# Mutating a nanobody against a streptococcal MerR regulator

The target is a MerR family transcriptional regulator from Streptococcus.

Target sequence, possibly a single domain: MSEKYSTGDLAKEAGVTVRTVQYYDKRGILSPSELSEGGRRVYSIADLEKLRQIIYLRDLDFSIPNL

Starting nanobody, numbered sequentially along the chain: QVQLQESGGGLVQAGGSLRLSCAASGNISSGYVMGWYRQAPGKERELVASILSFGLTNYADSVKGRFTISRDNAKNTVYLQMNSLKPEDTAVYYCAAIRILRGDEIDSYPDDNDYWGQGTQVTVSS

A model of the two together, with the target as the first chain:
């Protein structure tokens, strides 16, 4: 069974904003598994698991902007 | 503060290999992703590969299967193994440590917390 997530679906499932997902894609922190025929980003269940790990790492270390 | 120093660039024939190294002069926290970016003359800088502190990797489609990013936490160093090089891979390669921002930080701290090396030239001749 393959789960497919739009950028909006991925953001919702991970508890982050769409802007956050788009930013991570732009910076190479998390890229979608594939692009649809129309060029839209398609994320897999594996991408959701990666995003959850990324959020965990982000929240462990909040040293410089942590004012 | 973190300073990044690239090495390993140079001239190589198409089909050849190079290994780039990026040594960090300070601790890179888990809240950063390490990566390699490249910029050819007249083109925008693009992601090549990135790696998280736990080893999760991400690659540009143009280099998948040819390039491998890795890290040695004991040496505070990130590597890019570049195989099957093509003339299209010719660029200045930059090492970077990119802060993983929260959504509420993106507009306030877009690129201010990133660290970049000075770059190393890779030239692939046909």
């Amino acid at each position: 069974m393959s789960e497919k997530y739009s950028t909006g679906d991925l953001a919702k499932e991970a508890g982050v904003t769409v802007r956050t997902v788009q930013y991570y894609d732009k910076r190479g922190i998390l890229s979608p598994s594939e692009l649809s025929e129309g060029g839209r980003r398609v994320y897999s269940i594996a991408d959701l698991e990666k995003l959850r790990q990324i959020i965990y790492l982000r929240d462990l270390d909040f040293s410089i902007p942590n004012l | 503060q973190v300073q990044l120093q690239e090495s390993g660039g140079g001239l190589v024939q198409a089909g050849g290999s190079l290994r780039l190294s990026c040594a960090a002069s300070g601790n890179i926290s888990s809240g950063y992703v390490m990566g390699w970016y490249r910029q050819a003359p007249g083109k925008e800088r693009e992601l090549v590969a990135s790696i998280l502190s736990f080893g999760l990797t991400n690659y540009a489609d143009s280099v998948k299967g040819r390039f491998t990013i890795s890290r040695d936490n004991a040496k505070n160093t990130v590597y890019l193994q570049m195989n099957s090089l093509k003339p299209e891979d010719t660029a200045v390669y930059y090492c970077a440590a990119i802060r993983i921002l929260r959504g509420d930080e993106i507009d306030s701290y877009p690129d201010d917390n990133d660290y970049w090396g000075q770059g190393t030239q890779v030239t692939v001749s046909s």

Every structure here, and every gain, loss or tie in binding, is computed rather than measured.

## S30R/S50V/N58E/Y109L

Nanobody S50 and N58 hydrogen-bond to the target's G28 backbone, and N58 also to target S31. Nanobody S30 grazes the target, while Y109 has no stable contact. Which is predicted to bind more strongly, this variant or the starting design?

Result: The starting design, which remains the template, the best design so far. The variant cannot be placed reliably. Valine lacks serine's hydroxyl and glutamate lacks asparagine's amide, so lost hydrogen bonds to target G28 may contribute.

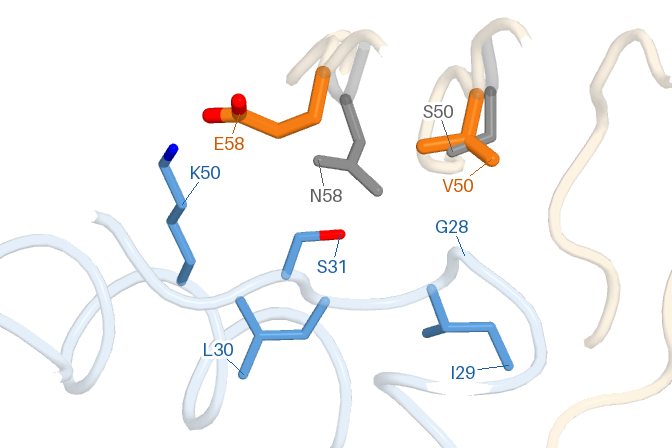
N58E and S50V laid onto the starting pose, with old side chains gray, new ones orange, and target residues, including G28 and S31, blue. In every panel, a dashed line is a polar contact in that particular model; the text counts only contacts that most of the models share.

## S30P/D111T

Nanobody S30 brushes target L57, L60 and D61, and nanobody D111 forms a salt bridge with target R27. Is this variant a weaker or stronger partner?

Result: Neither, by prediction, so the template stays. P30 and T111 only graze target L57 and R27, respectively. The salt bridge seems dispensable here, perhaps because nanobody D114 also pairs with that arginine.

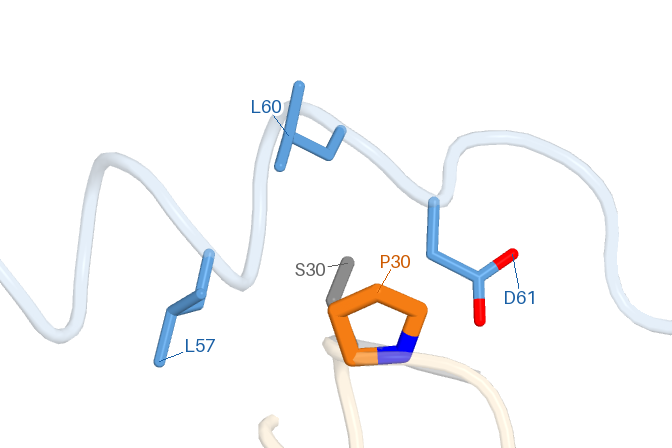
S30P beside target L57, L60 and D61.

## Y32M/R102Q/E105S

Nanobody R102 rests against target R58 and F62, Y32 skims target I64, and E105 has no regular partner. Are these mutations likely to harm binding?

Result: Yes, they are predicted to be harmful and are dropped. No dependable structure emerges. Shortening the side chain at 102 may cost packing, but its effect is not isolated.

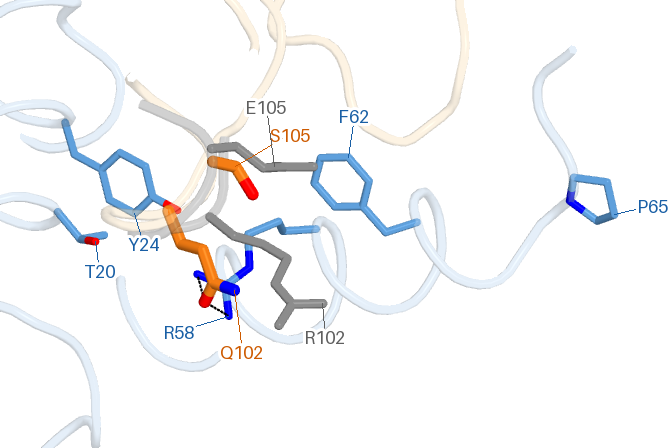
R102Q and E105S with target R58, F62 and P65.

## F54N/I100L/D104P

Nanobody F54 lies against target Y56 and L57, and I100 against target Y24, I54 and R58. Nanobody D104 makes no lasting contact. Is this combination deleterious to binding?

Result: No, it is computed to be advantageous and becomes the template. N54 hydrogen-bonds to target Q53 while still touching L57, L100 reaches target I29, and P104 stays free. Nanobody R99 gains a salt bridge to target D61 and contact with F62, while S30 settles against target L57. A new polar partner and a better-fitting hydrophobic shape may both help.

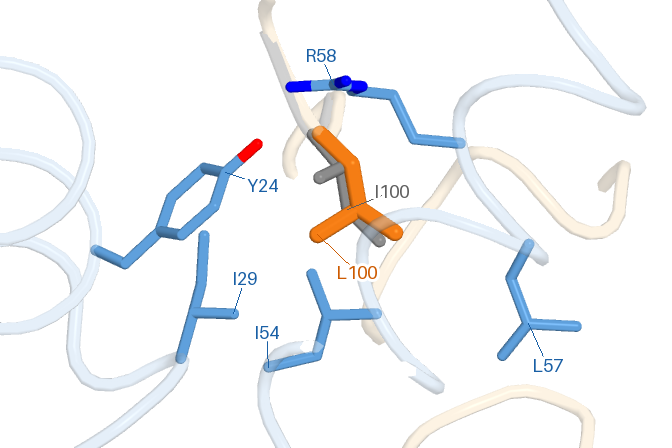
I100L among target Y24, I29, I54, L57 and R58.

## V33A/N113Y

Nanobody V33 touches target I29, whereas N113 has no consistent partner. Ranked against the template, is the variant expected to bind more strongly?

Result: Yes, it is predicted stronger and becomes the template. The smaller A33 still touches target I29, and Y113 remains unengaged. Nanobody R102 gains a salt bridge to target D59, though it nears the like-charged R58, and nanobody R99 replaces P110 in bonding through its backbone to target Y23. The mutated residues' own contacts do not explain the gain, which may be indirect.

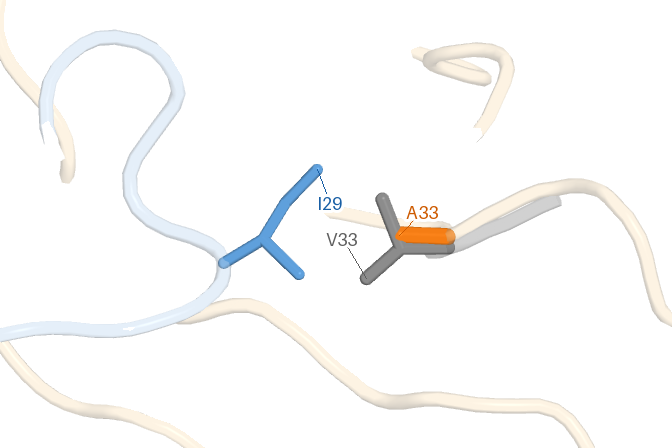
V33A next to target I29.

## L100F/R102Y/D111K/D114S

Nanobody L100 nestles among target Y24, I29, I54 and R58. R102 pairs with target D59, and D111 and D114 with target R27. Does this variant make a weaker or stronger partner?

Result: Far weaker, by prediction, and it is discarded. F100 stays packed, but Y102 and K111 disengage and S114 only brushes target R27. Nanobody E105 gains a salt bridge to target R58. Removing both acids beside target R27 while adding a positive charge is a plausible cause, as is losing the pairing with D59.

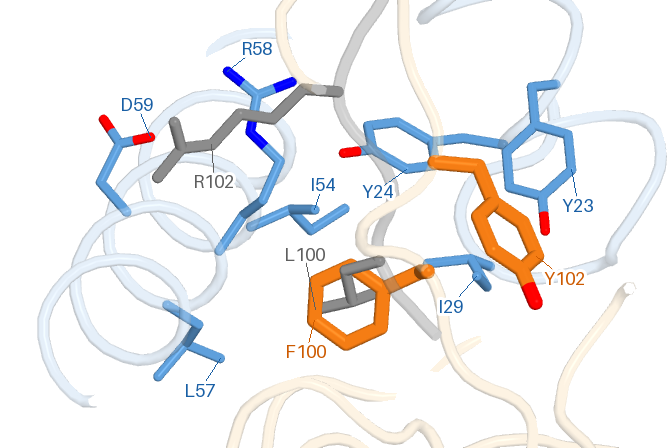
L100F and R102Y with target Y24, I29, I54, R58 and D59.

## S50G/N54Y/R99H

Nanobody S50 hydrogen-bonds to the target's G28 backbone and N54 to target Q53, while R99 forms a salt bridge with target D61. Is this set likely to hurt binding?

Result: Yes, severely, according to the prediction, so the template stands. G50 loses contact, Y54 keeps only target L57, and H99 offers target D61 just a hydrogen bond. Nanobody A33 also leaves target I29, and N58 releases target S31. Several polar anchors probably weaken together.

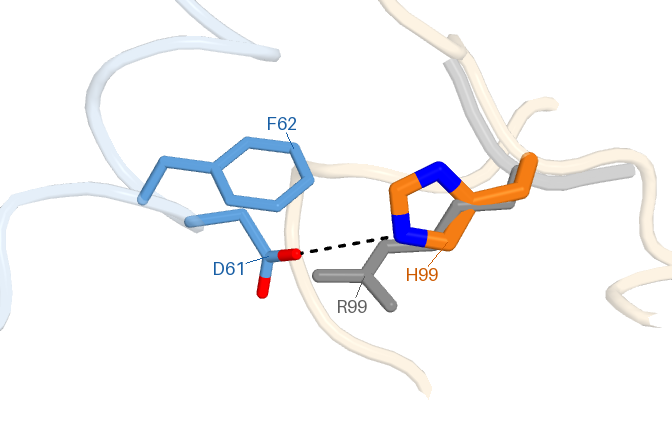
R99H beside target D61 and F62.

## N54F/L101I/I106R

Nanobody N54 bonds to target Q53. L101 leans on target Y23 and bonds through its backbone to target Y24, while I106 covers target T20 and Y23. Are these mutations deleterious?

Result: Yes, modelled binding falls sharply, and they are left behind. The binding geometry is unresolved. Phenylalanine cannot reproduce the side-chain hydrogen bond, and altered branching or added charge might fit poorly near target Y23.

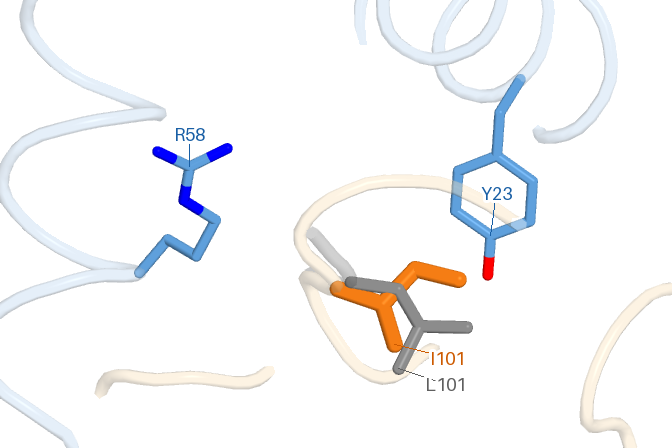
L101I with target Y23 and R58.

## S29F/L52I/L56V/I106K

Nanobody S29 hydrogen-bonds to target D61. L52 touches target L57, L56 meets target K50 and Q53, and I106 lies on target T20 and Y23. Which should bind more strongly, variant or template?

Result: The template, by a wide predicted margin. I52 and V56 stay packed, but F29 and K106 lose contact. Nanobody S30 loses its hydrogen bond to the target's L57 backbone, and D107 its salt bridge to target R19. The losses may add up, with no single mutation clearly responsible.

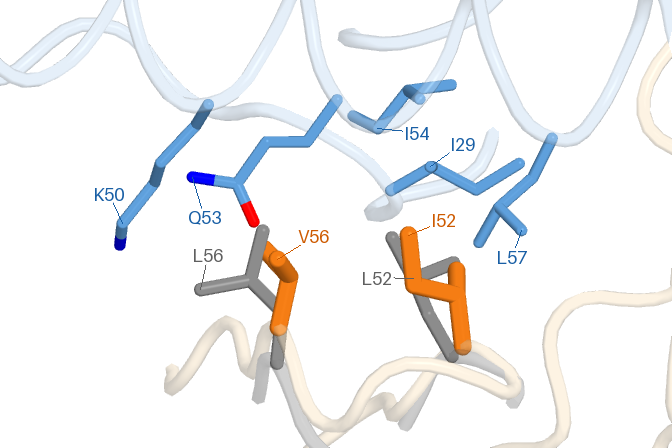
L52I and L56V near target K50, Q53, I54 and L57.

## S30K/L52I

Nanobody S30 and L52 both touch target L57, and the serine also hydrogen-bonds to its backbone. Is this variant a weaker or stronger partner?

Result: Weaker, the prediction suggests, so it is set aside. I52 keeps target L57 and adds I54, but K30 merely skims target L57 and D61. The lost hydrogen bond is the likelier cause, since a long lysine is a poor substitute for a short hydroxyl side chain.

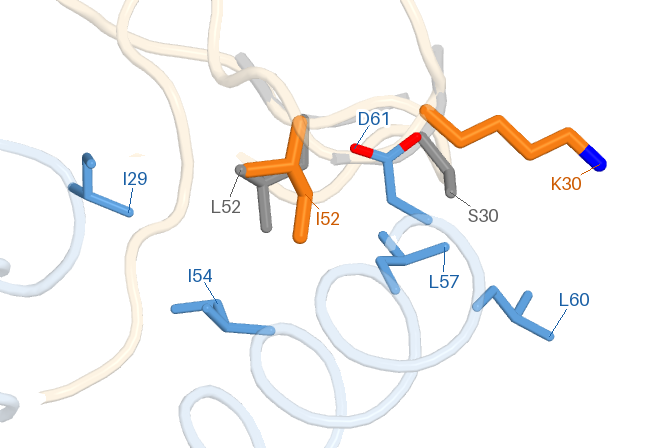
L52I and S30K with target I54, L57, L60 and D61.

## N58H/G103D/P110G/D111N

Nanobody N58 hydrogen-bonds to target G28 and S31, and G103 grazes target T17 and T20. The nanobody's P110 backbone and D111 side chain both hold target R27. Is this combination likely to be harmful?

Result: Yes, a large loss of binding is predicted, and the template is kept. H58 retains the bond to target S31 but not to G28. G110 and N111 disengage, D103 hardly reaches target T20, and neighboring loop contacts rearrange. Lost bonds and a more flexible CDR3 loop could both contribute.

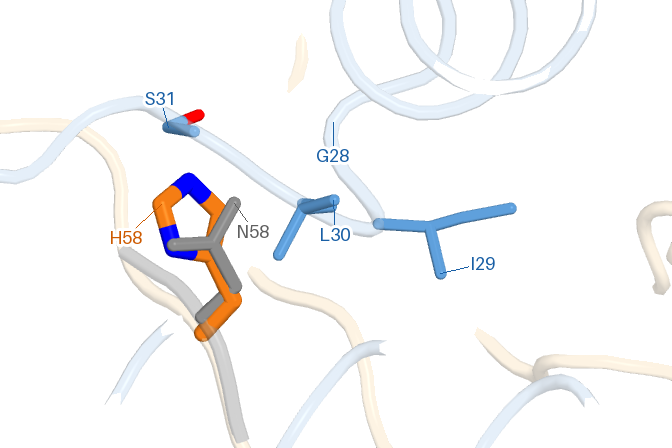
N58H beside target G28, I29, L30 and S31.

## S30V/L56H/R102V

Nanobody S30 bonds to the target's L57 backbone, L56 touches target K50 and Q53, and R102 contacts target R58, D59 and F62. Is this set deleterious to binding?

Result: Yes, it is computed to be deleterious and is dropped. V30 shifts to target L60, H56 keeps only target Q53, and V102 only target R58. Nanobody D111 also loses its salt bridge. Valine can supply neither the hydrogen bond at 30 nor the charge at 102, which may explain the decline.

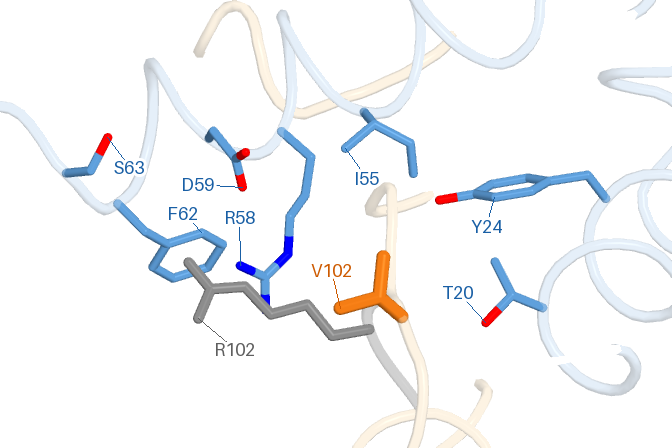
R102V with target Y24, R58, D59 and F62.

## S29H/E105W

Nanobody S29 hydrogen-bonds to target D61, and E105 has no settled contact. How does this variant rank against the template?

Result: They look equivalent in predicted binding, so the template stays. H29 rests on target D61 without the hydrogen bond, and W105 spreads over target P65, N66 and L67. Either the new packing offsets the lost bond, or neither matters much.

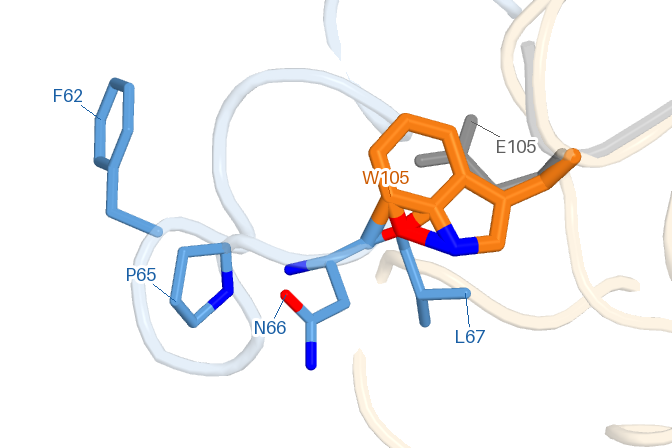
E105W with target F62, P65, N66 and L67.

## S30F/I98D/L101Y/I106P

Nanobody S30 bonds to target L57, I98 lies against target R27 and I29, and L101 and I106 both touch target Y23. Is the variant a weaker or stronger partner?

Result: Much weaker, as modelled, and it is discarded. No trustworthy placement is found. Aspartate may bury a charge near target I29, and the new aromatic rings may crowd their sites, but these are inferences from chemistry alone.

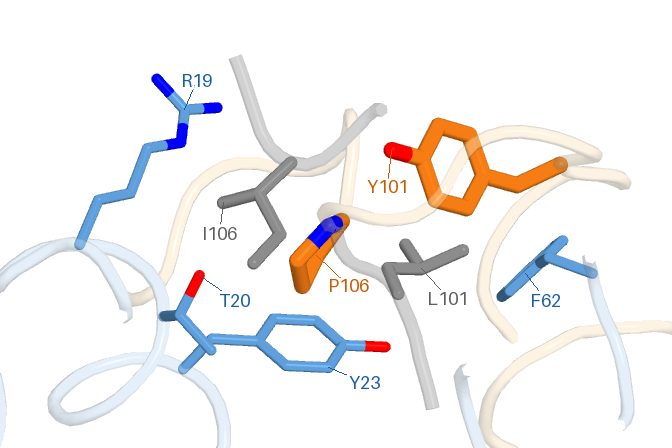
I106P and L101Y with target R19, T20, Y23 and F62.

## G31N/S53K/E105Q/I106V

Nanobody G31 and S53 lightly touch the target around L57, E105 is unengaged, and I106 covers target T20 and Y23. Are these mutations likely to harm binding?

Result: No, they are predicted to be neutral, and the template is unchanged. N31 meets target R58 and hydrogen-bonds to the target's D61 backbone. K53 and Q105 make only glancing contact, and V106 keeps target Y23. Additional contacts evidently need not improve predicted binding.

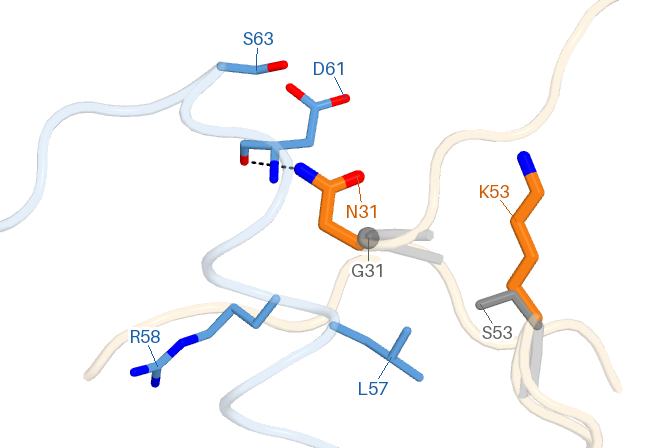
G31N and S53K near target L57, R58, D61 and S63.

## S30K/N54S/L100I/R102G

Nanobody S30 bonds to target L57, and N54 contacts target Q53 and L57. L100 sits in the patch containing target I29, and R102 pairs with target D59. Is this combination deleterious?

Result: Yes, predicted binding weakens, and the template holds. K30 loses the hydrogen bond and G102 the salt bridge. S54 still bonds to target Q53 but leaves L57, and neither I100 nor nanobody A33 reaches target I29. The cost is probably shared between polar contacts and packing.

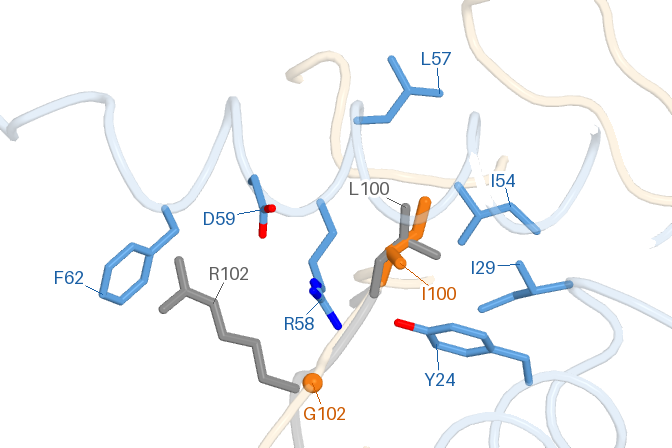
L100I and R102G with target I29, I54, R58 and D59.

## S53V/G103T/P110N/D112E

Nanobody S53 grazes target L57, and G103 grazes target T17 and T20. P110 bonds through its backbone to target R27, while D112 has no stable partner. Which is expected to bind more strongly, variant or template?

Result: The variant is predicted stronger and becomes the template. N110 keeps the backbone bond and adds packing against target Y23, while V53, T103 and E112 make little or no contact. Nanobody L101 gains target L67, and R102 gains target T20 and N66. Meanwhile I106 leaves target T20 and Y23, and D107 loses its salt bridge to target R19. A favorable resettling of CDR3 may be responsible.

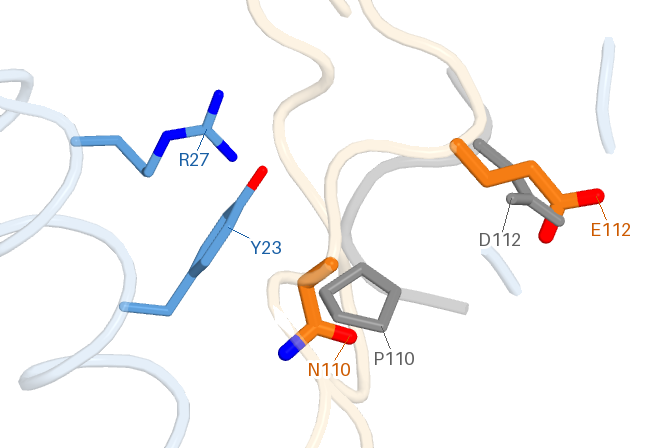
P110N and D112E with target Y23 and R27.

## The resulting design

The best design carries V33A/S53V/F54N/I100L/G103T/D104P/P110N/D112E/N113Y. It is predicted to bind far better than the starting nanobody, with moderate confidence in its modelled interface.

Final sequence: QVQLQESGGGLVQAGGSLRLSCAASGNISSGYAMGWYRQAPGKERELVASILVNGLTNYADSVKGRFTISRDNAKNTVYLQMNSLKPEDTAVYYCAAIRLLRTPEIDSYNDEYDYWGQGTQVTVSS

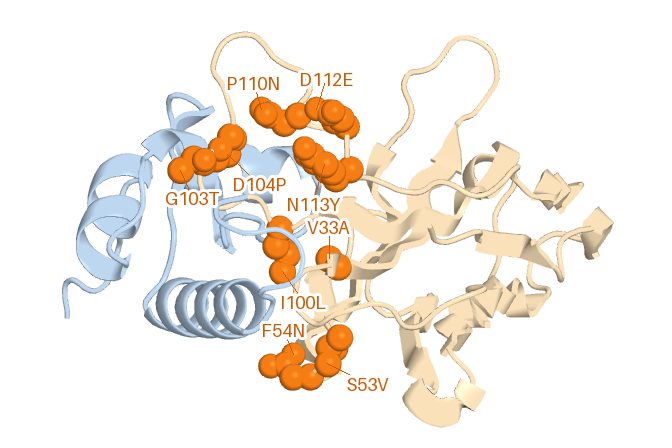
The whole final complex, with the target pale blue, the nanobody pale orange and side chains that differ from the start as orange spheres.

## What this target wants from a binder

Because the mutations come in groups, preferences at single positions are inferences. The predictions favor aliphatic side chains at the center: nanobody I98, L100 and L101 against target Y23, Y24, I29 and I54, with L52 and L56 along the target helix spanning K50 to L57. A small alanine suffices at nanobody position 33.

Around this core, they favor short polar side chains. Nanobody S30 bonds to the target's L57 backbone, S50 and N58 to its G28 backbone, and N54 to its Q53. They also favor matched charges, with nanobody R99 facing target D61, R102 facing target D59, and at least one acid, here D114, facing target R27. The salt bridges from nanobody D107 and D111 appear dispensable, and positions 53 and 105 tolerate varied side chains.

The predictions disfavor combinations that replace nanobody R99 or R102, remove both acids near target R27, strip away those short hydrogen-bonding side chains, or put a charge at nanobody position 98 or 106.